Student: The target is a bacterial DUF2200 domain-containing protein.

Target sequence: MNARLFAMRFADLYPAYVNKAEGKGRTRDEVDTIIAYATGVSSEDLHALVEDPESSTTVGEFFDQATLPANAHLITGSVCGVKVQEVDDPTMKKIRILDELIDELAKGKAMEKILR

Starting minibinder: MTEFERELEEVLEKAEEAVKPGVDPAIAEIVFFVKNFKESYKRADEASKKRIFRTMRLLREKFPDILN

Backbone model:
Amino acid sequence: MNARLFAMRFADLYPAYVNKAEGKGRTRDEVDTIIAYATGVSSEDLHALVEDPESSTTVGEFFDQATLPANAHLITGSVCGVKVQEVDDPTMKKIRILDELIDELAKGKAMEKILR
Amino acid sequence: MTEFERELEEVLEKAEEAVKPGVDPAIAEIVFFVKNFKESYKRADEASKKRIFRTMRLLREKFPDILN
């Protein structure tokens, strides 16, 4: 199951994060800021990646190389029935940490509280 | 109801069936995105509707055992 998700192009999955936020009246800029915070990737590099139709960067590659924020241990919670802190696979855990933050955005949490 | 709206309802039903205690984190990831498609579609302009449709079809293609 993880292998199929990890093999997807990140640029193909990225619109799903944006769709989730925009469906609740939040913005693409807020999504990009959260992704940059959660992964250590600059907003500039993120935009270059997701806007390049020839980008081959996979979800697995993107998150394997991600650097979690210093306060990542404070990011806990359940997303769709799975507690983030209980995920064993290191790459999947990074993905689920981002999901928790995007879920908070979609629920209306202020950016300064999301960016711990 | 349009054909796309019917597909959204089908995908949402499958996603809701997939979430249960002990669910695989990869399945939870897919459900995380799918749960919001219907609401996002309602608020979407035409370009956003196309993106939602494309994303839905991609996820169904990659995860047919979950979303079909």

Tutor: All the structures and binding effects we discuss are computed predictions, not measurements.

Student: The first round is F63Q. Which binds more strongly, the variant or the starting design?

Tutor: The starting design, by a wide predicted margin. The binder's Phe63, in a loop, rests against the target's Met1, Arg4 and Leu5. With glutamine, no reliable bound arrangement emerges, which suggests that this greasy patch needs a nonpolar partner.

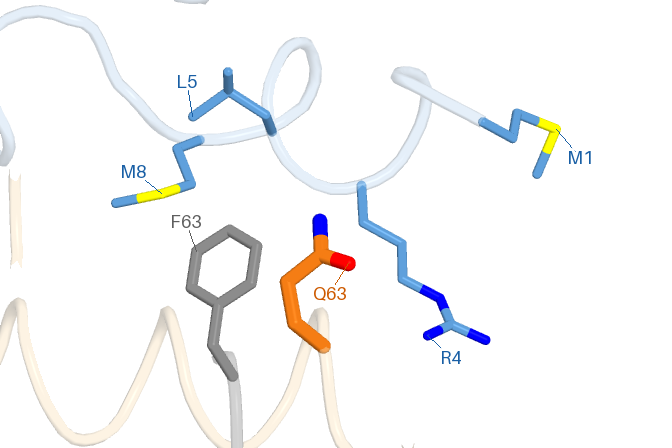
F63Q near target Met1, Arg4, Leu5 and Met8, with the old side chain gray, the new one orange and target residues blue. Here and below, any dashes link polar atoms that lie close in one sampled model; the text counts only contacts that most of the models share.

Student: Evaluate F63W: better, worse or equivalent?

Tutor: Equivalent, as modelled. Tryptophan keeps the target's Arg4 and Leu5 and trades Met1 for Met8. Another aromatic ring apparently does the same job, so Phe63 stays.

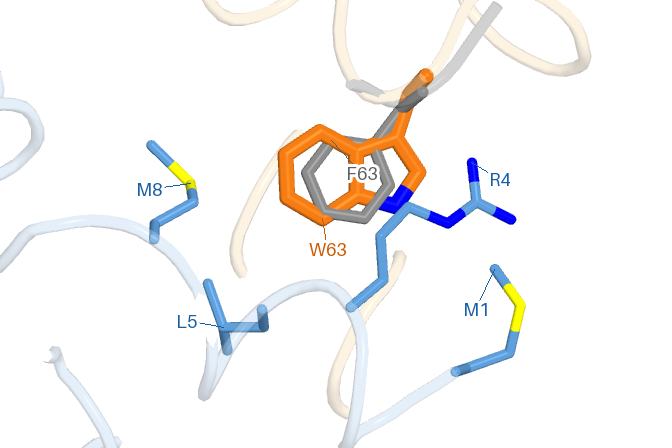
F63W beside target Met1, Arg4, Leu5 and Met8.

Student: Suppose we introduce S40Q. Is binding predicted to drop?

Tutor: No, it should stay level. Ser40, in the binder's second helix, hydrogen-bonds to the backbone of target Asn19. Glutamine instead lies against Asn19 and Lys20, seemingly an even exchange, and is not kept.

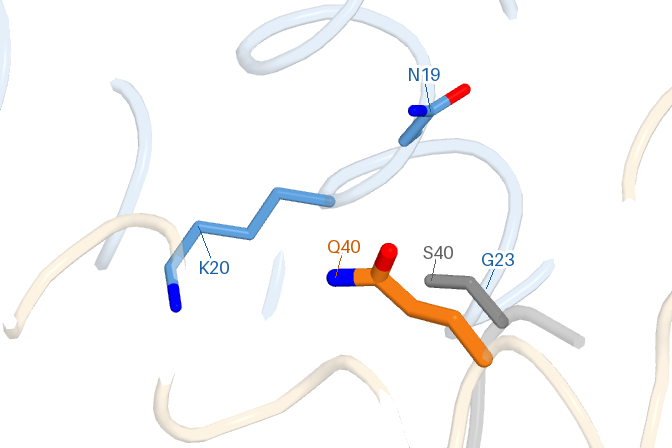
S40Q with target Asn19, Lys20 and Gly23.

Student: What does V23W+L59Y do to binding?

Tutor: Predicted binding weakens, so both are discarded. The binder's loop residue Val23 grazes target Cys80, Gly81 and Val82, while tryptophan finds no lasting contact. In the third helix, Tyr59 keeps leucine's contact with target Met8 and adds a hydrogen bond to the Asp12 backbone. However, binder Ala26 and Ile27 lose target Met1. The added bulk may shift the fit, but either edit could be responsible.

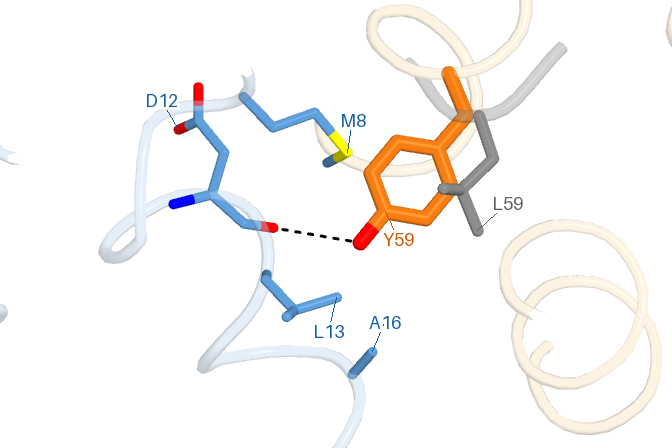
L59Y among target Met8, Asp12, Leu13 and Ala16.

Student: Does D24S make a better or a worse binder?

Tutor: Neither, by prediction. The binder's loop residue Asp24 touches target Met1, whereas serine only brushes Val82. That Met1 contact looks dispensable, and the current lead is unchanged.

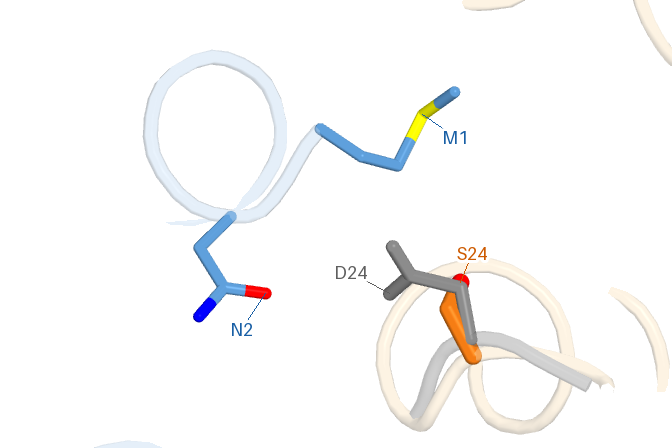
D24S near target Met1 and Asn2.

Student: Rank V31N against the current lead.

Tutor: They look equivalent in the predictions. Val31, in the binder's second helix, sits against target Cys80, which the more polar asparagine hardly reaches. This small nonpolar contact seems to matter little, though valine stays.

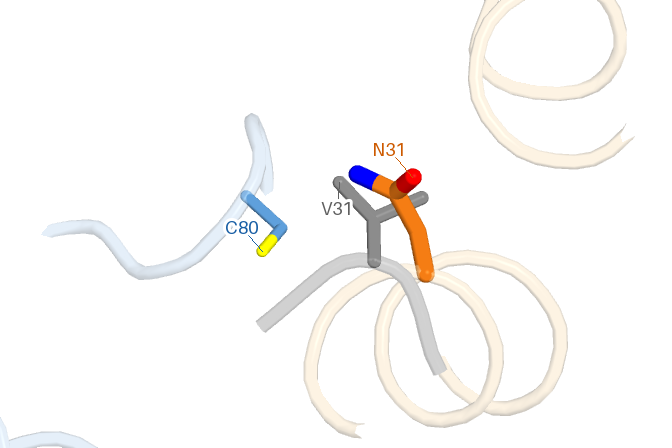
V31N next to target Cys80.

Student: How would you evaluate L58M?

Tutor: As equivalent in computed binding, so it is set aside. From the binder's third helix, both leucine and methionine lie against target Met8 and Asp12, as befits nonpolar side chains of similar size.

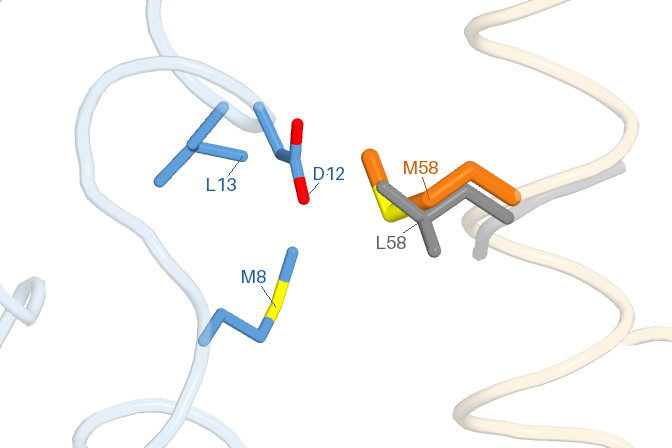
L58M with target Met8, Asp12 and Leu13.

Student: Assume E29K+R54Q. Is binding expected to fall?

Tutor: Yes, it is predicted to fall, and neither is kept. Glu29, in the binder's second helix, forms a salt bridge with target Arg96 but sits near the like-charged Asp99. Lysine bridges to Asp99 instead and lies against Arg96. In the third helix, Gln54 gives up arginine's salt bridge to target Asp12. This round cannot separate the two effects.

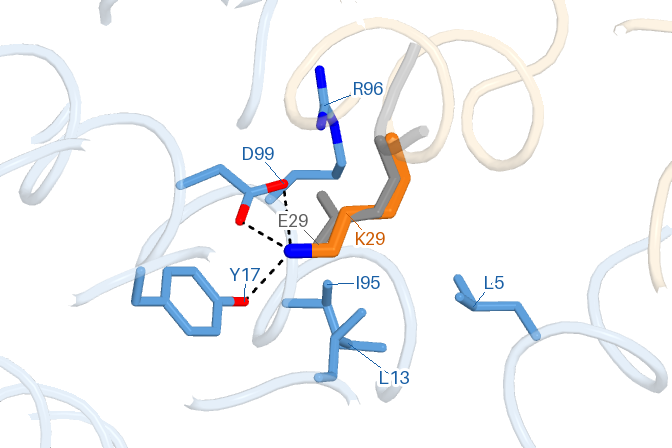
E29K, from the paired edit, among target Leu5, Tyr17, Ile95, Arg96 and Asp99.

Student: What is the consequence of E29K alone?

Tutor: Modelled binding again weakens, so Glu29 stays, and the earlier loss need not involve R54Q. Lysine preserves the contacts with target Leu5 and Ile95 and the hydrogen bond to Tyr17. Pairing with Asp99 perhaps fails to repay losing the bridge to Arg96 and putting a positive charge near it.

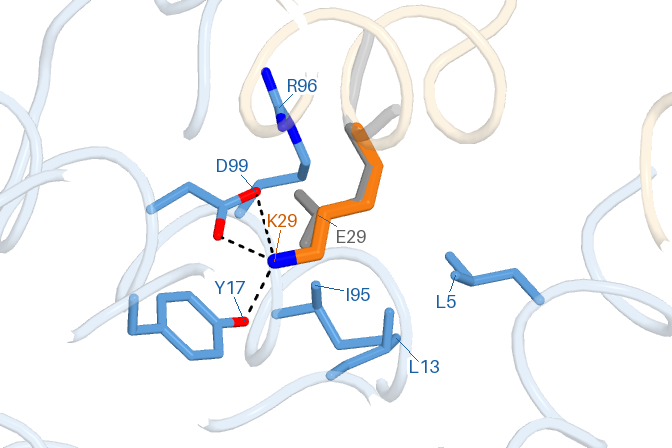
E29K alone, with target Leu5, Tyr17, Ile95, Arg96 and Asp99.

Student: Is the binder better or worse with E29T?

Tutor: Better, by prediction, and it becomes the current lead. Threonine gives up glutamate's contacts with target Leu5, Tyr17 and Ile95 but hydrogen-bonds to both Arg96 and Asp99. A neutral hydroxyl can plausibly serve these opposite charges without repelling either. Nearby, binder Pro25 gains contact with target Arg96, and Ala26 with Met92.

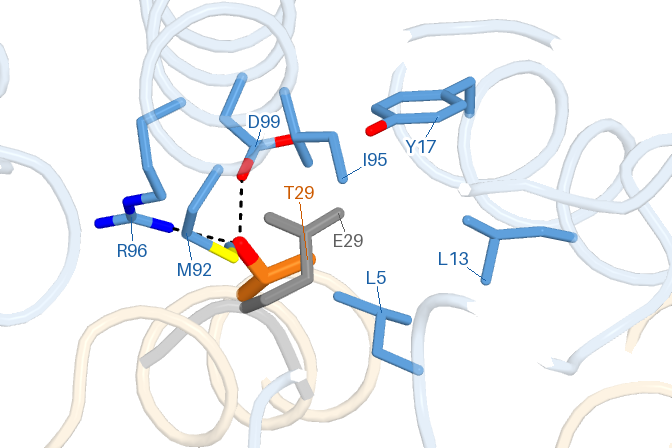
E29T with target Tyr17, Met92, Ile95, Arg96 and Asp99.

Student: Which binds more strongly, A26Y+T55I or the current lead?

Tutor: The variant is predicted to, so both edits carry forward. In the binder's second helix, Tyr26 keeps alanine's contacts with target Met1 and Met92, reaches Asn2, and hydrogen-bonds to Arg4 and the Met1 backbone. In the third, Ile55 covers target Pro15 as well as Ala16, which threonine already touched. Both may fill spare room, but their shares of the gain are unknown.

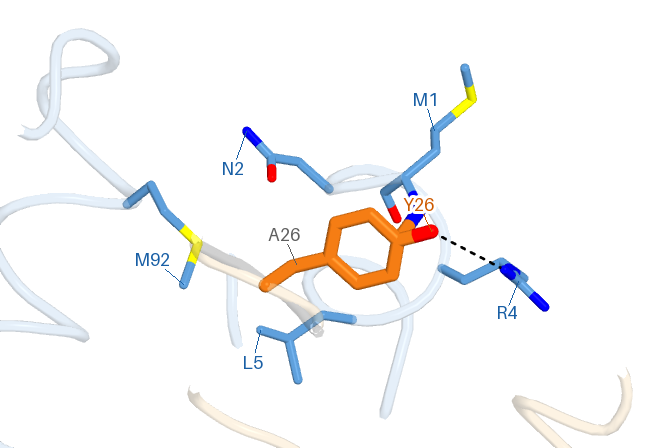
A26Y beside target Met1, Asn2, Arg4, Leu5 and Met92.

Student: Is K62M better, worse or equivalent?

Tutor: Computed to be equivalent, so Lys62 remains in the binder's third helix. Its hydrogen bond to target Arg4 uses the backbone, which methionine also supplies. The added contact with target Met8 brings no evident benefit.

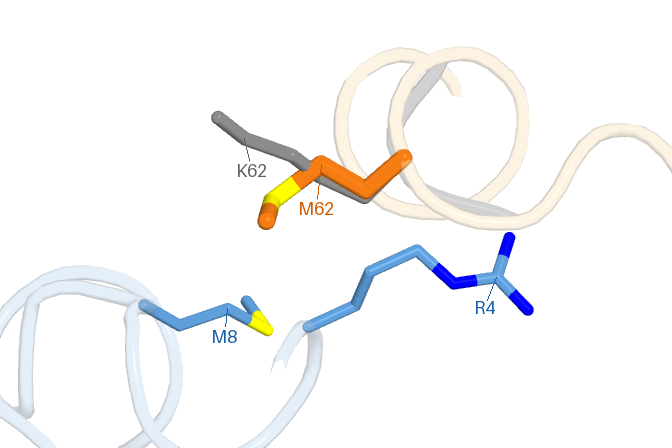
K62M near target Arg4 and Met8.

Student: With V19W+F33W, would predicted binding drop?

Tutor: Yes, sharply, and both are dropped. The binder's loop residue Val19 only skims target Cys80, while tryptophan presses against it and hydrogen-bonds to its backbone. In the second helix, Phe33 fits against target Leu13, Ala16 and Tyr17, and tryptophan there swaps Ala16 for Leu5. Binder Pro25, Ala28 and Thr29 also lose contacts, so crowding is plausible, from either ring or both.

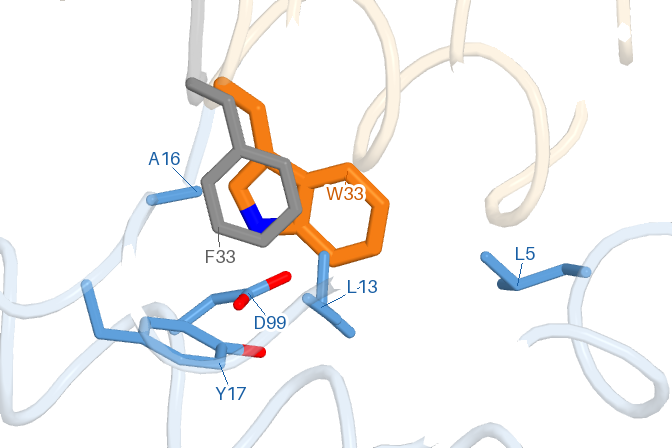
F33W among target Leu5, Leu13, Ala16, Tyr17 and Asp99.

Student: What effect does A28G+R51I have?

Tutor: Binding is modelled as much weaker, so the current lead stands. Ala28, in the binder's second helix, nestles against target Cys80 and Val82. Glycine loses that snug fit and may loosen the helix. In the third helix, Arg51 touches target Pro15 and forms a salt bridge with Glu22, whereas isoleucine scarcely reaches Pro15 and cannot pair with a charge. Either loss could matter.

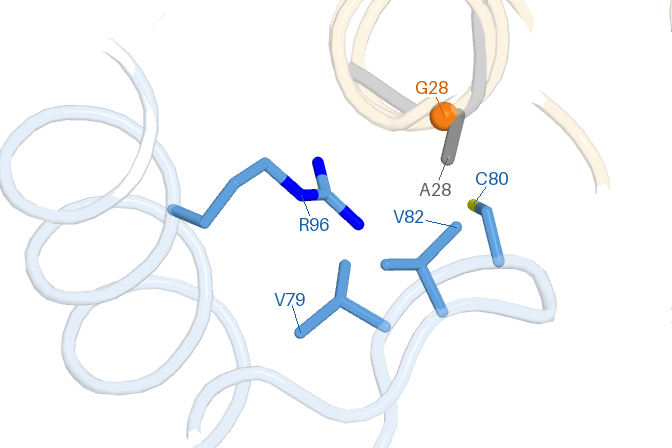
A28G facing target Val79, Cys80, Val82 and Arg96.

Student: Would A28D+I55V give a better or a worse binder?

Tutor: A far worse one, by prediction, so neither is adopted. The binder's Asp28 gains a salt bridge with target Arg96 but loses Val82, and binder Pro25 loses Val82, Val87 and Arg96. The shorter Val55 keeps target Pro15 but loses Ala16. A charge may sit badly in alanine's largely nonpolar niche, although the valine could contribute too.

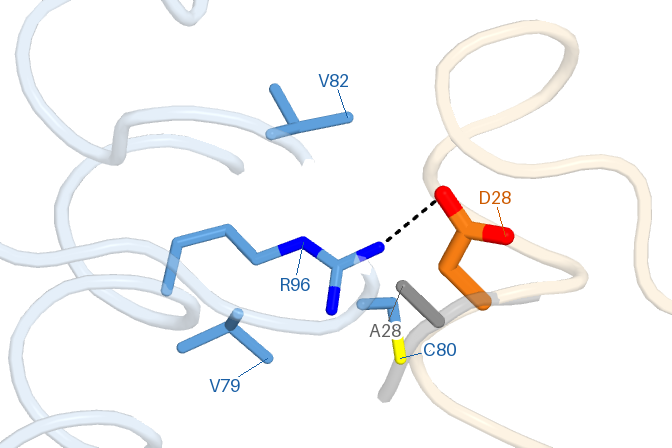
A28D facing target Val79, Cys80, Val82 and Arg96.

Student: How does S40G rank against the current lead?

Tutor: The current lead is predicted to bind more strongly and is retained. Its Ser40 now only brushes target Asn19 and Gly23, and glycine keeps just the faint Gly23 contact. Binder Arg51 also loses its bridge to target Glu22. With so little lost directly, glycine's tendency to destabilize helices is a possible cause.

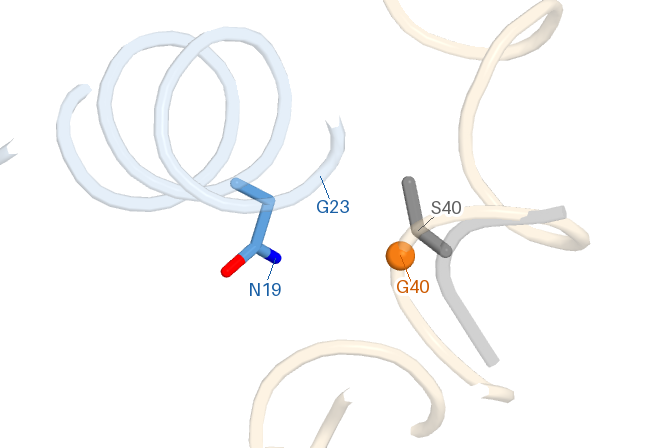
S40G near target Asn19 and Gly23.

Student: What is your evaluation of F63E?

Tutor: A much worse binder in the predictions, so it is not kept. The binder's Phe63 now covers target Arg4, Leu5 and Met8, while glutamate makes only glancing contact with Arg4 and Leu5. As with glutamine, a polar group seems a poor substitute for the ring, even with a positive arginine nearby.

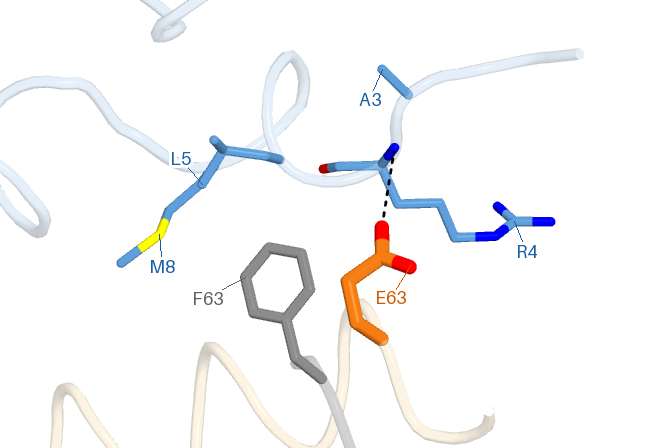
F63E with target Ala3, Arg4, Leu5 and Met8.

Student: If we introduce S40D, is binding predicted to drop?

Tutor: No, it is predicted to rise, making this the current lead. Aspartate hydrogen-bonds to target Asn19, which serine hardly touched. Binder Arg51 also gains a hydrogen bond to Asn19, and Asn36 gains one to target Lys20. Since glutamine made no difference in an earlier lead and glycine fared worse, a short hydrogen-bond acceptor seems to suit this polar spot.

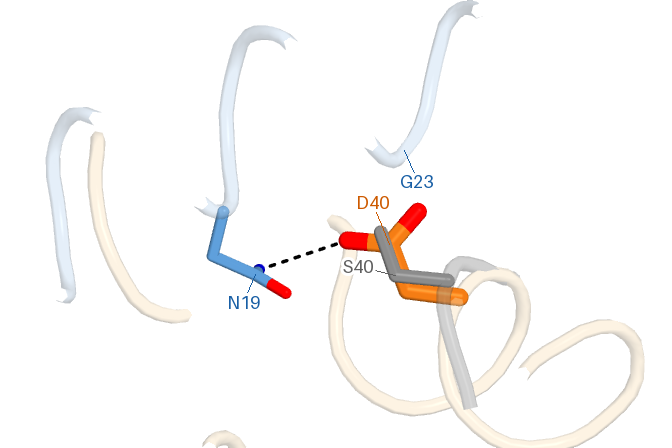
S40D near target Asn19 and Gly23.

Student: Which design is best overall?

Tutor: The one carrying A26Y+E29T+S40D+T55I. It is predicted to bind far better than the starting design, with a confidently modelled interface.

Final sequence: MTEFERELEEVLEKAEEAVKPGVDPYIATIVFFVKNFKEDYKRADEASKKRIFRIMRLLREKFPDILN

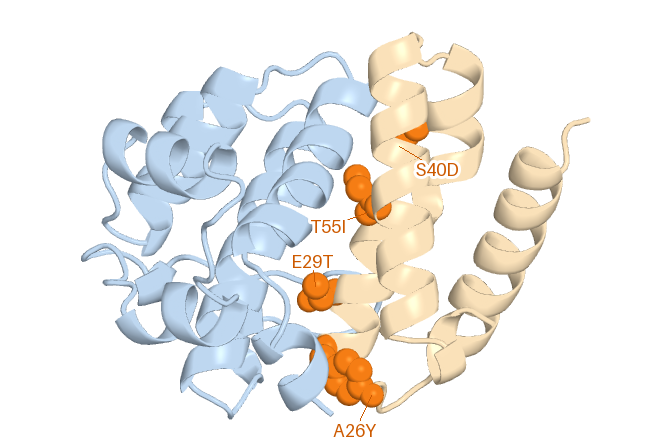
The whole final complex, with the target pale blue, the binder pale orange and side chains that differ from the start as orange spheres.

Student: So what does this target want from a binder?

Tutor: The predictions favor an aromatic ring at binder position 63, against target Arg4, Leu5 and Met8. They favor neutral threonine at 29, between target Arg96 and Asp99, and aspartate at 40, bonding to target Asn19. Tyrosine at 26, by the target's N-terminus, and isoleucine at 55, over target Pro15 and Ala16, are favored as a pair.

Paired edits also suggest, less firmly, keeping the binder's small Ala28 against target Cys80 and Val82, Phe33 against Leu13, Ala16 and Tyr17, and Arg51 by Glu22. The binder's Pro25 and Phe32 make broad contacts but are never varied, while positions 24, 31, 58 and 62 each tolerate the substitution tried.

The predictions argue against glutamine or glutamate at 63, lysine at 29 and glycine at 40, and for caution with extra bulk at 19, 23, 33 and 59. A new salt bridge or hydrogen bond is no guarantee of a predicted gain, especially when the surrounding nonpolar fit suffers.